The binder, a nanobody, covers a patch of helices and neighbouring loops on the twitching motility protein PilT from Parazoarcus communis. All structures here are computed, and each effect on binding is a judgement drawn from the modelled interface rather than a measurement.

Target sequence: MNSMTTVCVDTNIWVYALTRPTSGDPSRHERAQQAIQATESVLITPQIINELGFVLRRKQGWQDAELRPFIEQLQSDCRLHIPSAQWHLLALDLRNAHRLAYWDSLIVAAAIEAGCDTLLSEDMHDGHTLPGIRILNPLV

Starting binder: QVQLQESGGGLVQPGGSLRLSCAASGSASTFLVLGWYRQPPGKQREWVATIFLNGTLDYADSVKGRFAISRDNAKNTVYLQMNDLKPEDTAVYYCNAWLIFDLSWGQGTQVTVSS

The predicted pose of the binder on its target:
């Protein structure tokens, strides 16, 4: 089986796809859904799942009854990557070398470790390539 | 692949009601986001209503208080109850469903509101 292009999708993009924002450009909901749907393979990590659970419960009123089938579908349809023991240390190296915000560095580090070509994110580095990964905003 | 089929459209007088149905087949997966859109004659398709996995509902301002979206998970069906219909509601109505890698649209059902 040939390798597929694997894309990591930042938590904010998932939230746009799963909810409709009350402020800003309302078309971002549809664009987020289209961007994820157009991807051949999507990477998820425990951090992304944790962040989604927090946001969906606390800010969108989701209950465990909705989270369970959603998490099951993510694990069935996406590539789950569990970061290695070096995950946090790689993230700190990226912060030092590229001035990433702390939580962003963890997402980028996991994506690089998993071999993703692209990270979809609304608000992380202006589309420039980091070592081994390109960051793109699918909402513009 | 999910297949969607709308039904329940037709001709109705102003002030009347219609209930649209959208039946889904071809997947046992949970639909994450379900929506209704419409395309008035000569205009671009516009959003009407959304029901999210947690049961939260959202509506376009033009239909709030008149339209109600709902879902029946046992039948894999989403509904749009349209009350107090106006000539401006005339359009082809489409449902859609999002399942991460599958954003499916129905073929549409015509709603015409005229005297």
């Amino acid at each position: 089986m040939n390798s597929m292009t694997t894309v990591c999708v930042d938590t904010n993009i998932w939230v746009y796809a799963l909810t409709r924002p009350t402020s800003g450009d309302p078309s971002r909901h549809e664009r987020a859904q289209q961007a994820i749907q157009a991807t051949e393979s999507v990477l998820i990590t425990p951090q992304i799942i944790n962040e989604l659970g927090f946001v969906l419960r606390r800010k969108q009123g989701w209950q465990d009854a909705e989270l369970r089938p959603f998490i099951e579908q993510l694990q069935s349809d996406c590539r789950l990557h569990i970061p290695s023991a070096q995950w946090h240390l790689l993230a700190l190296d990226l912060r030092n070398a590229h001035r990433l915000a702390y939580w962003d560095s963890l997402i980028v580090a996991a994506a690089i470790e998993a071999g993703c070509d692209t990270l979809l994110s609304e608000d992380m580095h202006d589309g420039h390539t980091l070592p081994g990964i390109r960051i793109l905003n699918p909402l513009v | 692949q999910v297949q969607l089929q709308e039904s329940g459209g037709g001709l109705v007088q102003p002030g009347g009601s219609l209930r649209l149905s959208c039946a889904a087949s071809g997947s046992a997966s949970t639909f994450l986001v379900l929506g209704w859109y419409r395309q008035p004659p000569g205009k671009q398709r516009e959003w009407v209503a959304t029901i999210f996995l947690n049961g939260t509902l959202d509506y376009a301002d033009s239909v709030k208080g008149r339209f109600a979206i709902s879902r029946d998970n046992a039948k894999n069906t989403v509904y749009l109850q349209m009350n107090d219909l106006k000539p401006e509601d005339t359009a082809v109505y489409y449902c859609n469903a999002w399942l991460i890698f599958d954003l499916s649209w129905g073929q549409g059902t015509q709603v015409t509101v005229s005297s």

Residues are numbered in order along each chain, without an antibody numbering scheme. Every replacement is in the binder, and each mutant is built from the running best and compared with it.

The first mutant combines I100P and L103F in CDR3. The starting binder cannot be placed reliably on the target, so neither old residue has known partners. From what the model says, the pair likely diminishes binding. The mutant has no dependable placement either, which leaves the result unexplained, and both replacements are dropped.

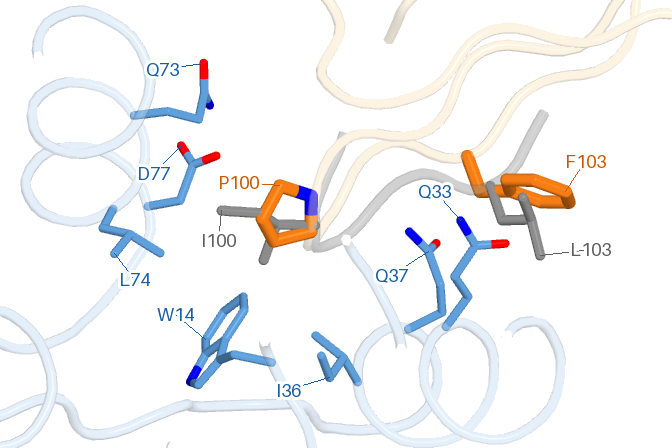
I100P and L103F near target Trp14, Gln37 and Gln73, with old side chains in gray, new ones in orange and target residues in blue. Throughout, dashed lines are the polar contacts of just the one model drawn; the text goes by what most predictions agree on, which may be fewer bonds.

W98K exchanges a large CDR3 aromatic, its contacts likewise unknown, for a flexible, positively charged side chain. Predicted binding with W98K worsens. The position of the binder remains uncertain, so no contact accounts for the decline. Trp98 stays.

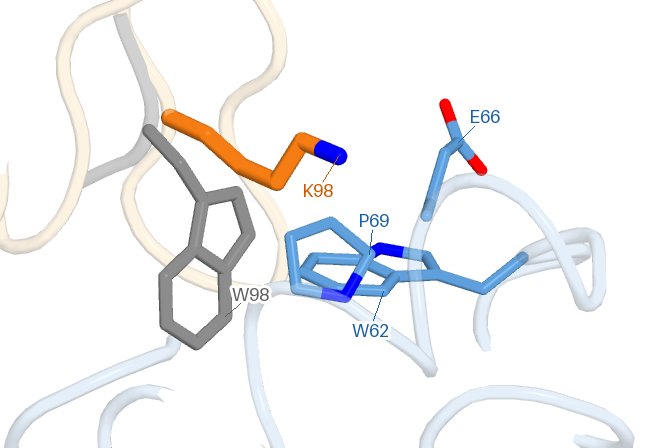
W98K with target Trp62, Glu66 and Pro69, the old binder laid onto the new pose.

The binder is altered by N54H and D58S, at two CDR2 positions with no established partners. Its modelled grip is thereby kept about as it was. His54 hydrogen-bonds to the target's Gln60 backbone and Trp62 and lies against Trp62 and Glu66, while Ser58 grazes target Arg20. These contacts bring no clear advantage, and the pair is set aside.

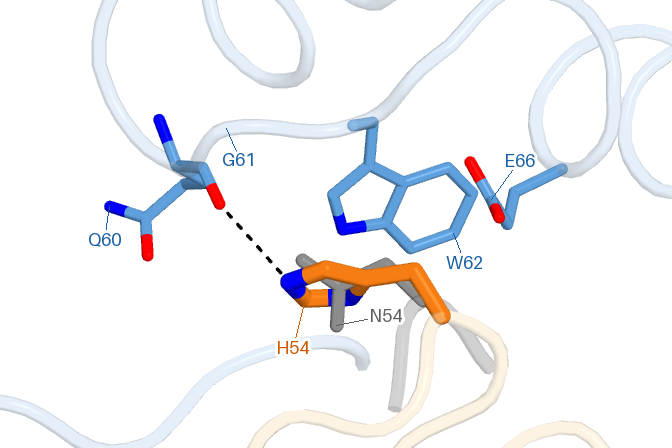
N54H beside target Gln60, Trp62 and Glu66.

V33T puts a hydroxyl in place of one methyl group in CDR1, where the valine's contacts are undefined. As a result, predicted affinity is gained. Binder Thr33 hydrogen-bonds to target Gln33, and a polar link added with little change in size may help settle the binder on this surface. This mutant becomes the running best.

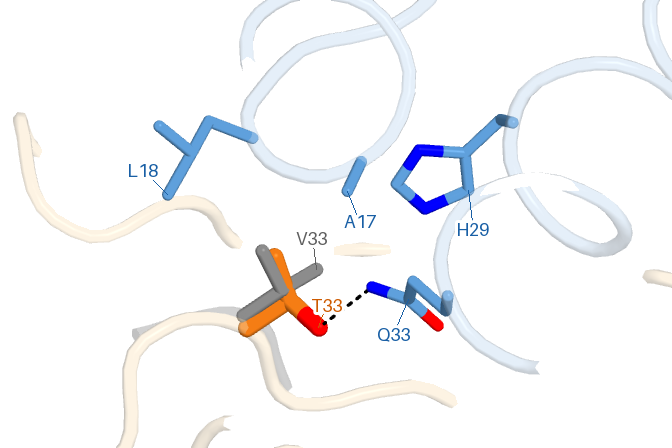
V33T with target Leu18, His29 and Gln33.

F52Y adds a hydroxyl to a CDR2 ring that rests against target Leu18, Thr19 and Arg20. Once it is made, the binder is expected to grip far more tightly than the running best does. Tyr52 keeps the contacts with Leu18 and Thr19 and hydrogen-bonds to the Arg20 backbone. The ring probably preserves the fit while the hydroxyl suits the polar edge of this loop. F52Y is carried forward.

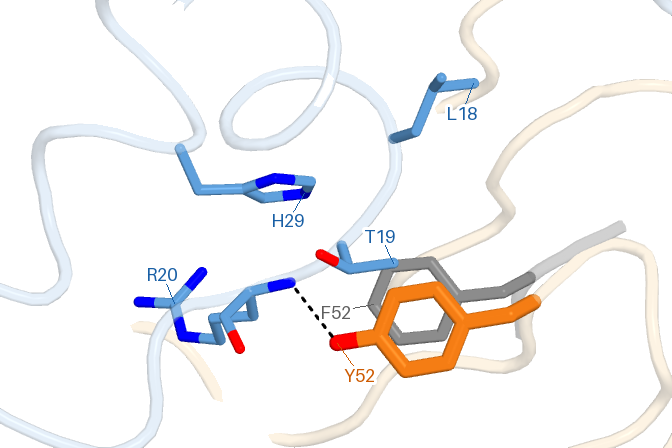
F52Y among target Leu18, Thr19, Arg20 and His29.

D58N in CDR2 comes with W98F in CDR3. Asp58 only brushes target Arg20, whereas Trp98 spreads over target Trp14, Ala17, Leu18, Gln33 and Ile36. The modelled interface is likely better than that of the running best. Asn58 lies against Arg20 and Gly24 and hydrogen-bonds to the Gly24 backbone, and the smaller Phe98 retains only Gln33 and Ile36.

Other contacts shift too. Binder Thr30 and Leu32 engage target Gln73 as binder Leu99 leaves it, binder Trp47 moves from target Arg20 to Pro26, and binder Tyr52 loses its hydrogen bond. The binder seems to reseat itself, though neither replacement can be credited alone. Both are kept.

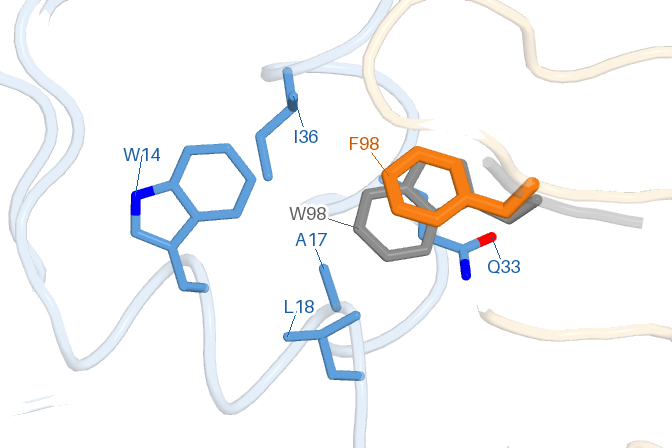
W98F with target Trp14, Ala17, Leu18, Gln33 and Ile36.

Y52G removes the CDR2 side chain that now covers target Leu18, Thr19, Arg20 and His29. The model suggests that this greatly diminishes binding. The binder can no longer be placed with confidence, presumably because glycine leaves a gap where the ring anchored it. Tyr52 is retained.

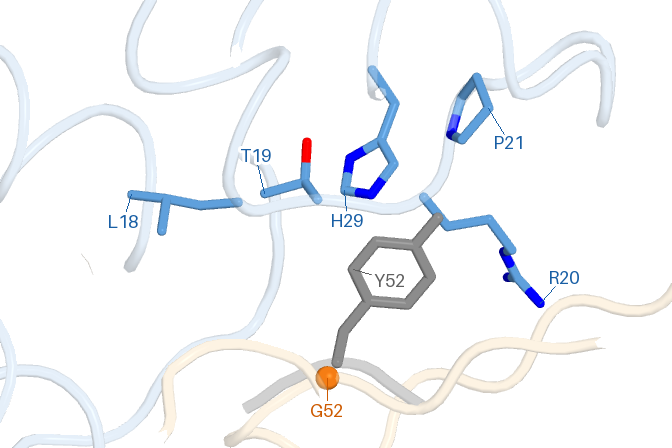
Y52G with target Leu18, Thr19, Arg20 and His29, the mutant laid onto the earlier design's pose.

L34M changes a CDR1 residue with no consistent target contact, and the accompanying T56D changes a CDR2 residue just within reach of target Arg20. Computed binding with the pair improves. Met34 still stays clear of the target, while Asp56 settles against Arg20. A carboxylate beside a positive arginine is a plausible reason, but an indirect effect of Met34 cannot be excluded. Both join the running best.

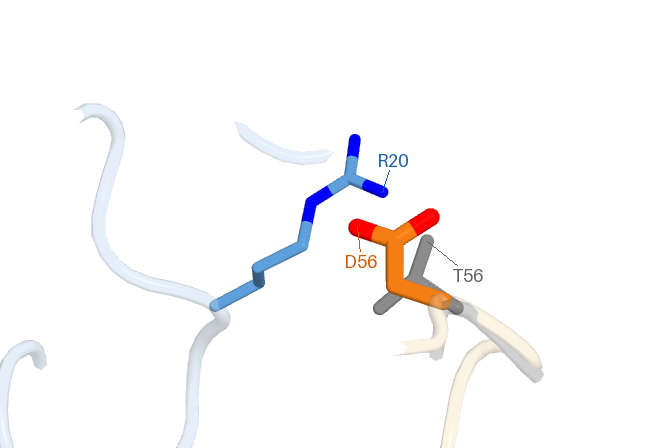
T56D next to target Arg20.

The binder is altered in CDR1 by S29H, where the serine skims target Gln73. Its predicted grip stays much as it was. His29 makes fuller contact with Gln73, but covering more of this flexible polar side chain apparently adds little. Ser29 remains.

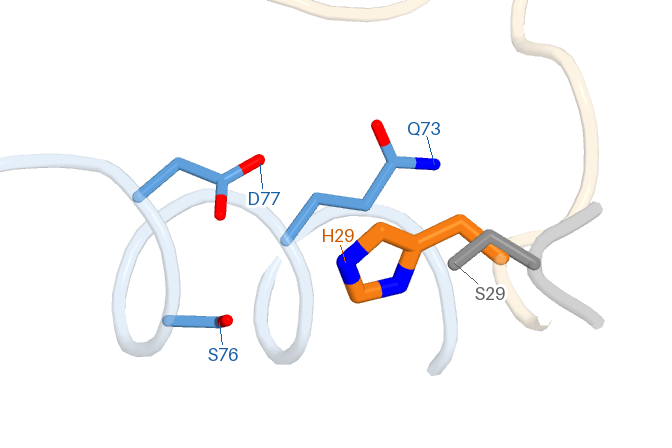
S29H near target Gln73, Ser76 and Asp77.

A28T enlarges the neighbouring CDR1 residue, which has no lasting contact with the target. Modelled affinity is neither clearly gained nor lost. Thr28 also finds no partner, as expected of a position outside the interface, and it is not adopted.

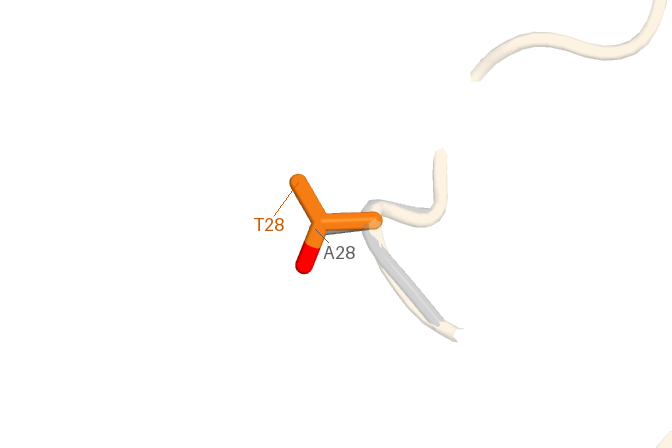
A28T, with no target residue close enough to be drawn.

N54W and N58T change two CDR2 asparagines. Asn54 hydrogen-bonds to the target's Gln60 backbone and leans on Trp62, while Asn58 touches target Arg20 and hydrogen-bonds to the Gly24 backbone. Once both are replaced, the binder is predicted to grip far more loosely than the running best does. Its placement becomes unreliable. Tryptophan may be too bulky, or threonine too short to reach Gly24, and the two effects cannot be separated. Both asparagines stay.

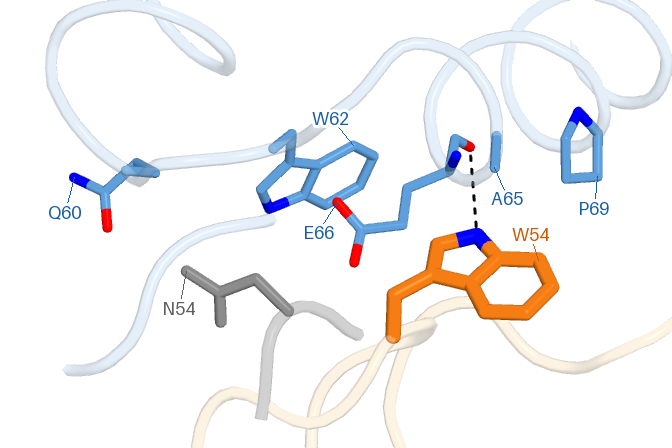
N54W with target Gln60, Trp62 and Glu66.

L103T makes a CDR3 side chain lying against target Gln37 smaller and polar. The computed interface is likely about equal to that of the running best. Thr103 keeps the contact and adds a hydrogen bond to Gln37, which may only repay the bonds to water that both groups give up. Leu103 is kept.

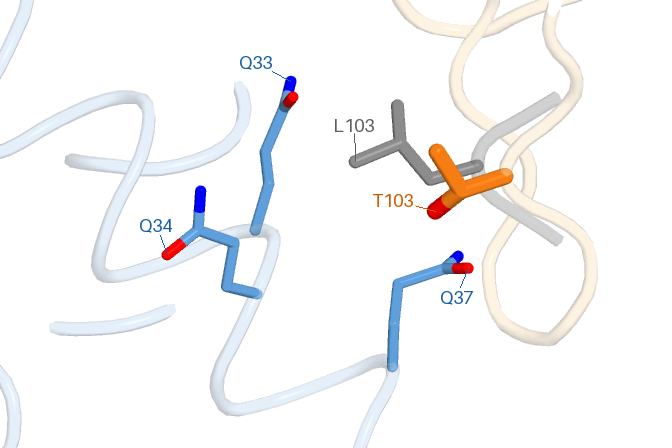
L103T beside target Gln33, Gln34 and Gln37.

T33I in CDR1 and N58L in CDR2 put hydrocarbon side chains where the binder hydrogen-bonds to target Gln33 and to the Gly24 backbone. According to the model, the pair likely diminishes binding by a wide margin. Ile33 now meets target Leu18, and Leu58 meets target Arg20 and Pro21, but both hydrogen bonds are gone.

In the binder's framework, Tyr37 loses its hydrogen bond and contact with target Glu30, and Trp47 leaves target Pro26. New links from binder Tyr52 to target His29 and from binder Phe101 to target Cys78 do not compensate. The lost polar contacts probably helped position the binder, though each replacement's share is unknown. Neither is kept.

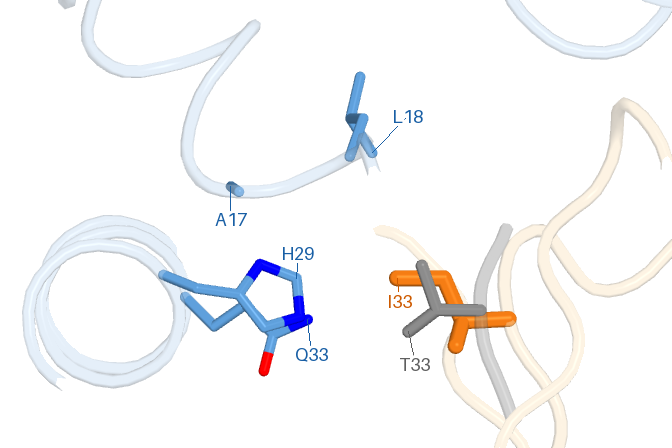
T33I with target Leu18, His29 and Gln33.

L103V shortens the CDR3 leucine that rests on target Gln37. Predicted binding with L103V holds. Val103 hardly reaches Gln37. Elsewhere, binder Ser29 gains contact with target Gln73 and binder Phe98 with target Ala17 and Leu18, while binder Phe101 leaves target Val42. With leucine, threonine and valine performing alike, position 103 seems to contribute little. The running best is unchanged.

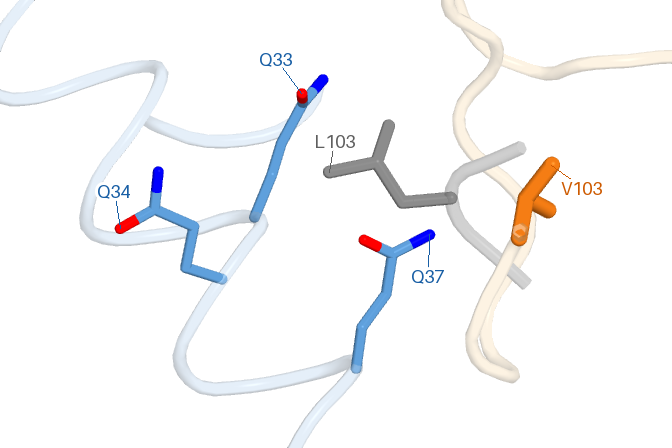
L103V near target Gln33, Gln34 and Gln37.

The binder is altered by F101Y, on a CDR3 ring that contacts target Val42 and Asp77. Its expected grip is thereby left about the same. Tyr101 keeps both partners, adds target Ser41 and hydrogen-bonds to the Val42 backbone. The extra contacts yield no clear benefit, and the replacement is not taken up.

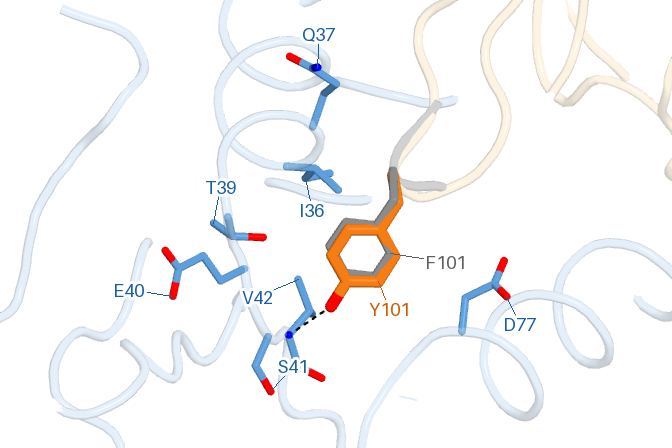
F101Y with target Ser41, Val42 and Asp77.

Y52P puts proline in place of the CDR2 tyrosine spanning target Leu18, Thr19, Arg20 and His29. As a result, a great deal of predicted affinity is lost. As with glycine, the model finds no trustworthy placement. Proline cannot cover the same surface and may also distort the loop, so Tyr52 stays.

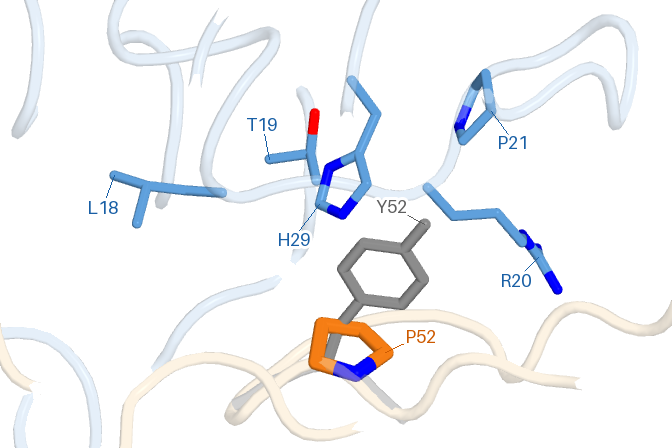
Y52P with target Leu18, Thr19, Arg20 and His29, the mutant laid onto the earlier design's pose.

F101G strips away the CDR3 ring lying against target Val42 and Asp77. Once it is made, the binder is expected to grip more tightly than the running best does. Gly101 only grazes target Ile36 and Gln37, but the backbone of binder Ile100 gains a hydrogen bond to target Gln73. Less bulk and more flexibility may let the loop seat better than either aromatic ring allows. This mutant becomes the running best.

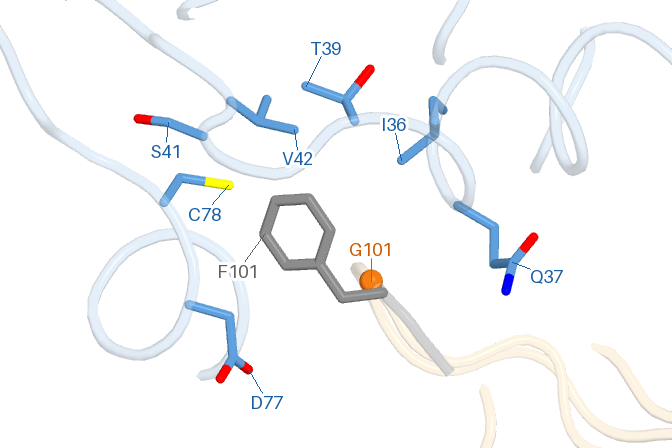
F101G with target Ile36, Gln37, Val42 and Asp77.

Y52L substitutes a branched aliphatic side chain for the CDR2 ring on target Leu18, Thr19, Arg20 and His29. The modelled interface is likely far worse than that of the running best. Leu52 reaches only Thr19 and Arg20. Binder Leu53 leaves target Trp62, and binder Leu57 and Asn58 lose their hydrogen bonds to target Arg20 and Gly24.

New contacts from binder Trp47 and Thr50 to target Pro21, and from binder Asn54 to target Glu66, fail to make up for this. Hydrophobicity alone seems insufficient at position 52, where the tyrosine may also hold the rest of CDR2 in register. Y52L is discarded.

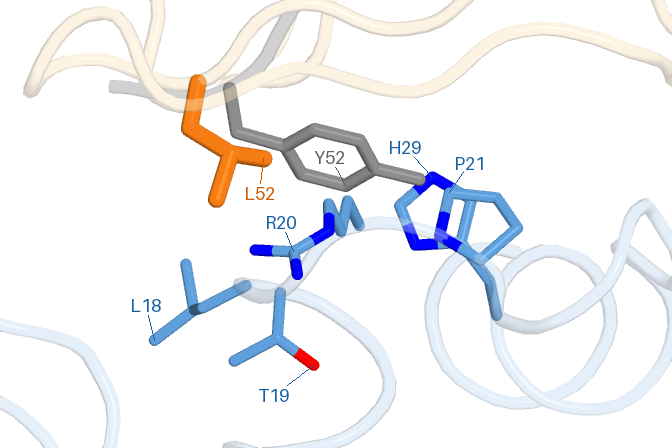
Y52L among target Leu18, Thr19, Arg20, Pro21 and His29.

The best design overall carries V33T, L34M, F52Y, T56D, D58N, W98F and F101G. It is predicted to bind far better than the starting binder, and its interface is modelled with confidence.

Final binder: QVQLQESGGGLVQPGGSLRLSCAASGSASTFLTMGWYRQPPGKQREWVATIYLNGDLNYADSVKGRFAISRDNAKNTVYLQMNDLKPEDTAVYYCNAFLIGDLSWGQGTQVTVSS

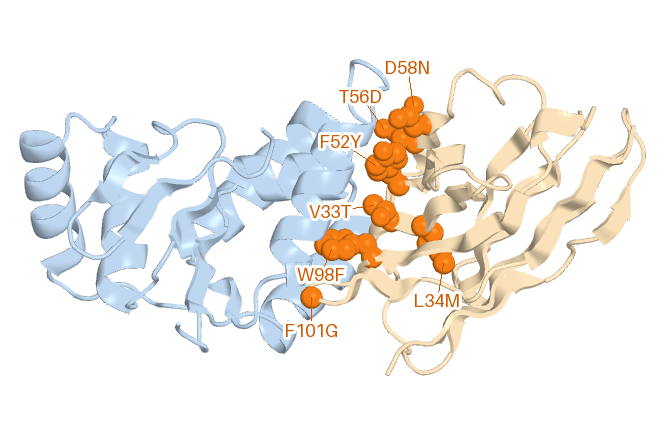
The whole final complex, with the target in pale blue, the binder in pale orange and side chains that differ from the start as orange spheres.

The predictions favor a binder anchored by CDR2, above all by a tyrosine at 52 lying across target Leu18, Thr19, Arg20 and His29. Around it they favor compact polar side chains: Thr33 bonding to target Gln33, Asn54 and Asn58 bonding to the target backbone at Gln60 and Gly24, and Asp56, which forms a salt bridge with target Arg20 in the final model. Of these four, only Thr33 is tested on its own.

Hydrophobic contacts fill out the modelled interface. Binder Leu32 meets target Leu18, Phe70 and Gln73, binder Phe98 meets target Gln33 and Ile36, and binder Ile100 sits among target Trp14, Phe70, Gln73, Leu74 and Asp77, with glycine preferred beside it at 101. From the framework, Tyr37 bonds to target Glu30 and Trp47 rests on target Pro26. Binder positions 28, 29 and 103 tolerate the single replacements tried without benefiting from them.

The predictions argue against glycine, proline or leucine at 52, against lysine at 98, and against the pairs I100P with L103F, N54W with N58T, and T33I with N58L. They also give little reward for extra contacts at 29, 101 or 103, and instead favor keeping the tyrosine anchor and its polar neighbours in place.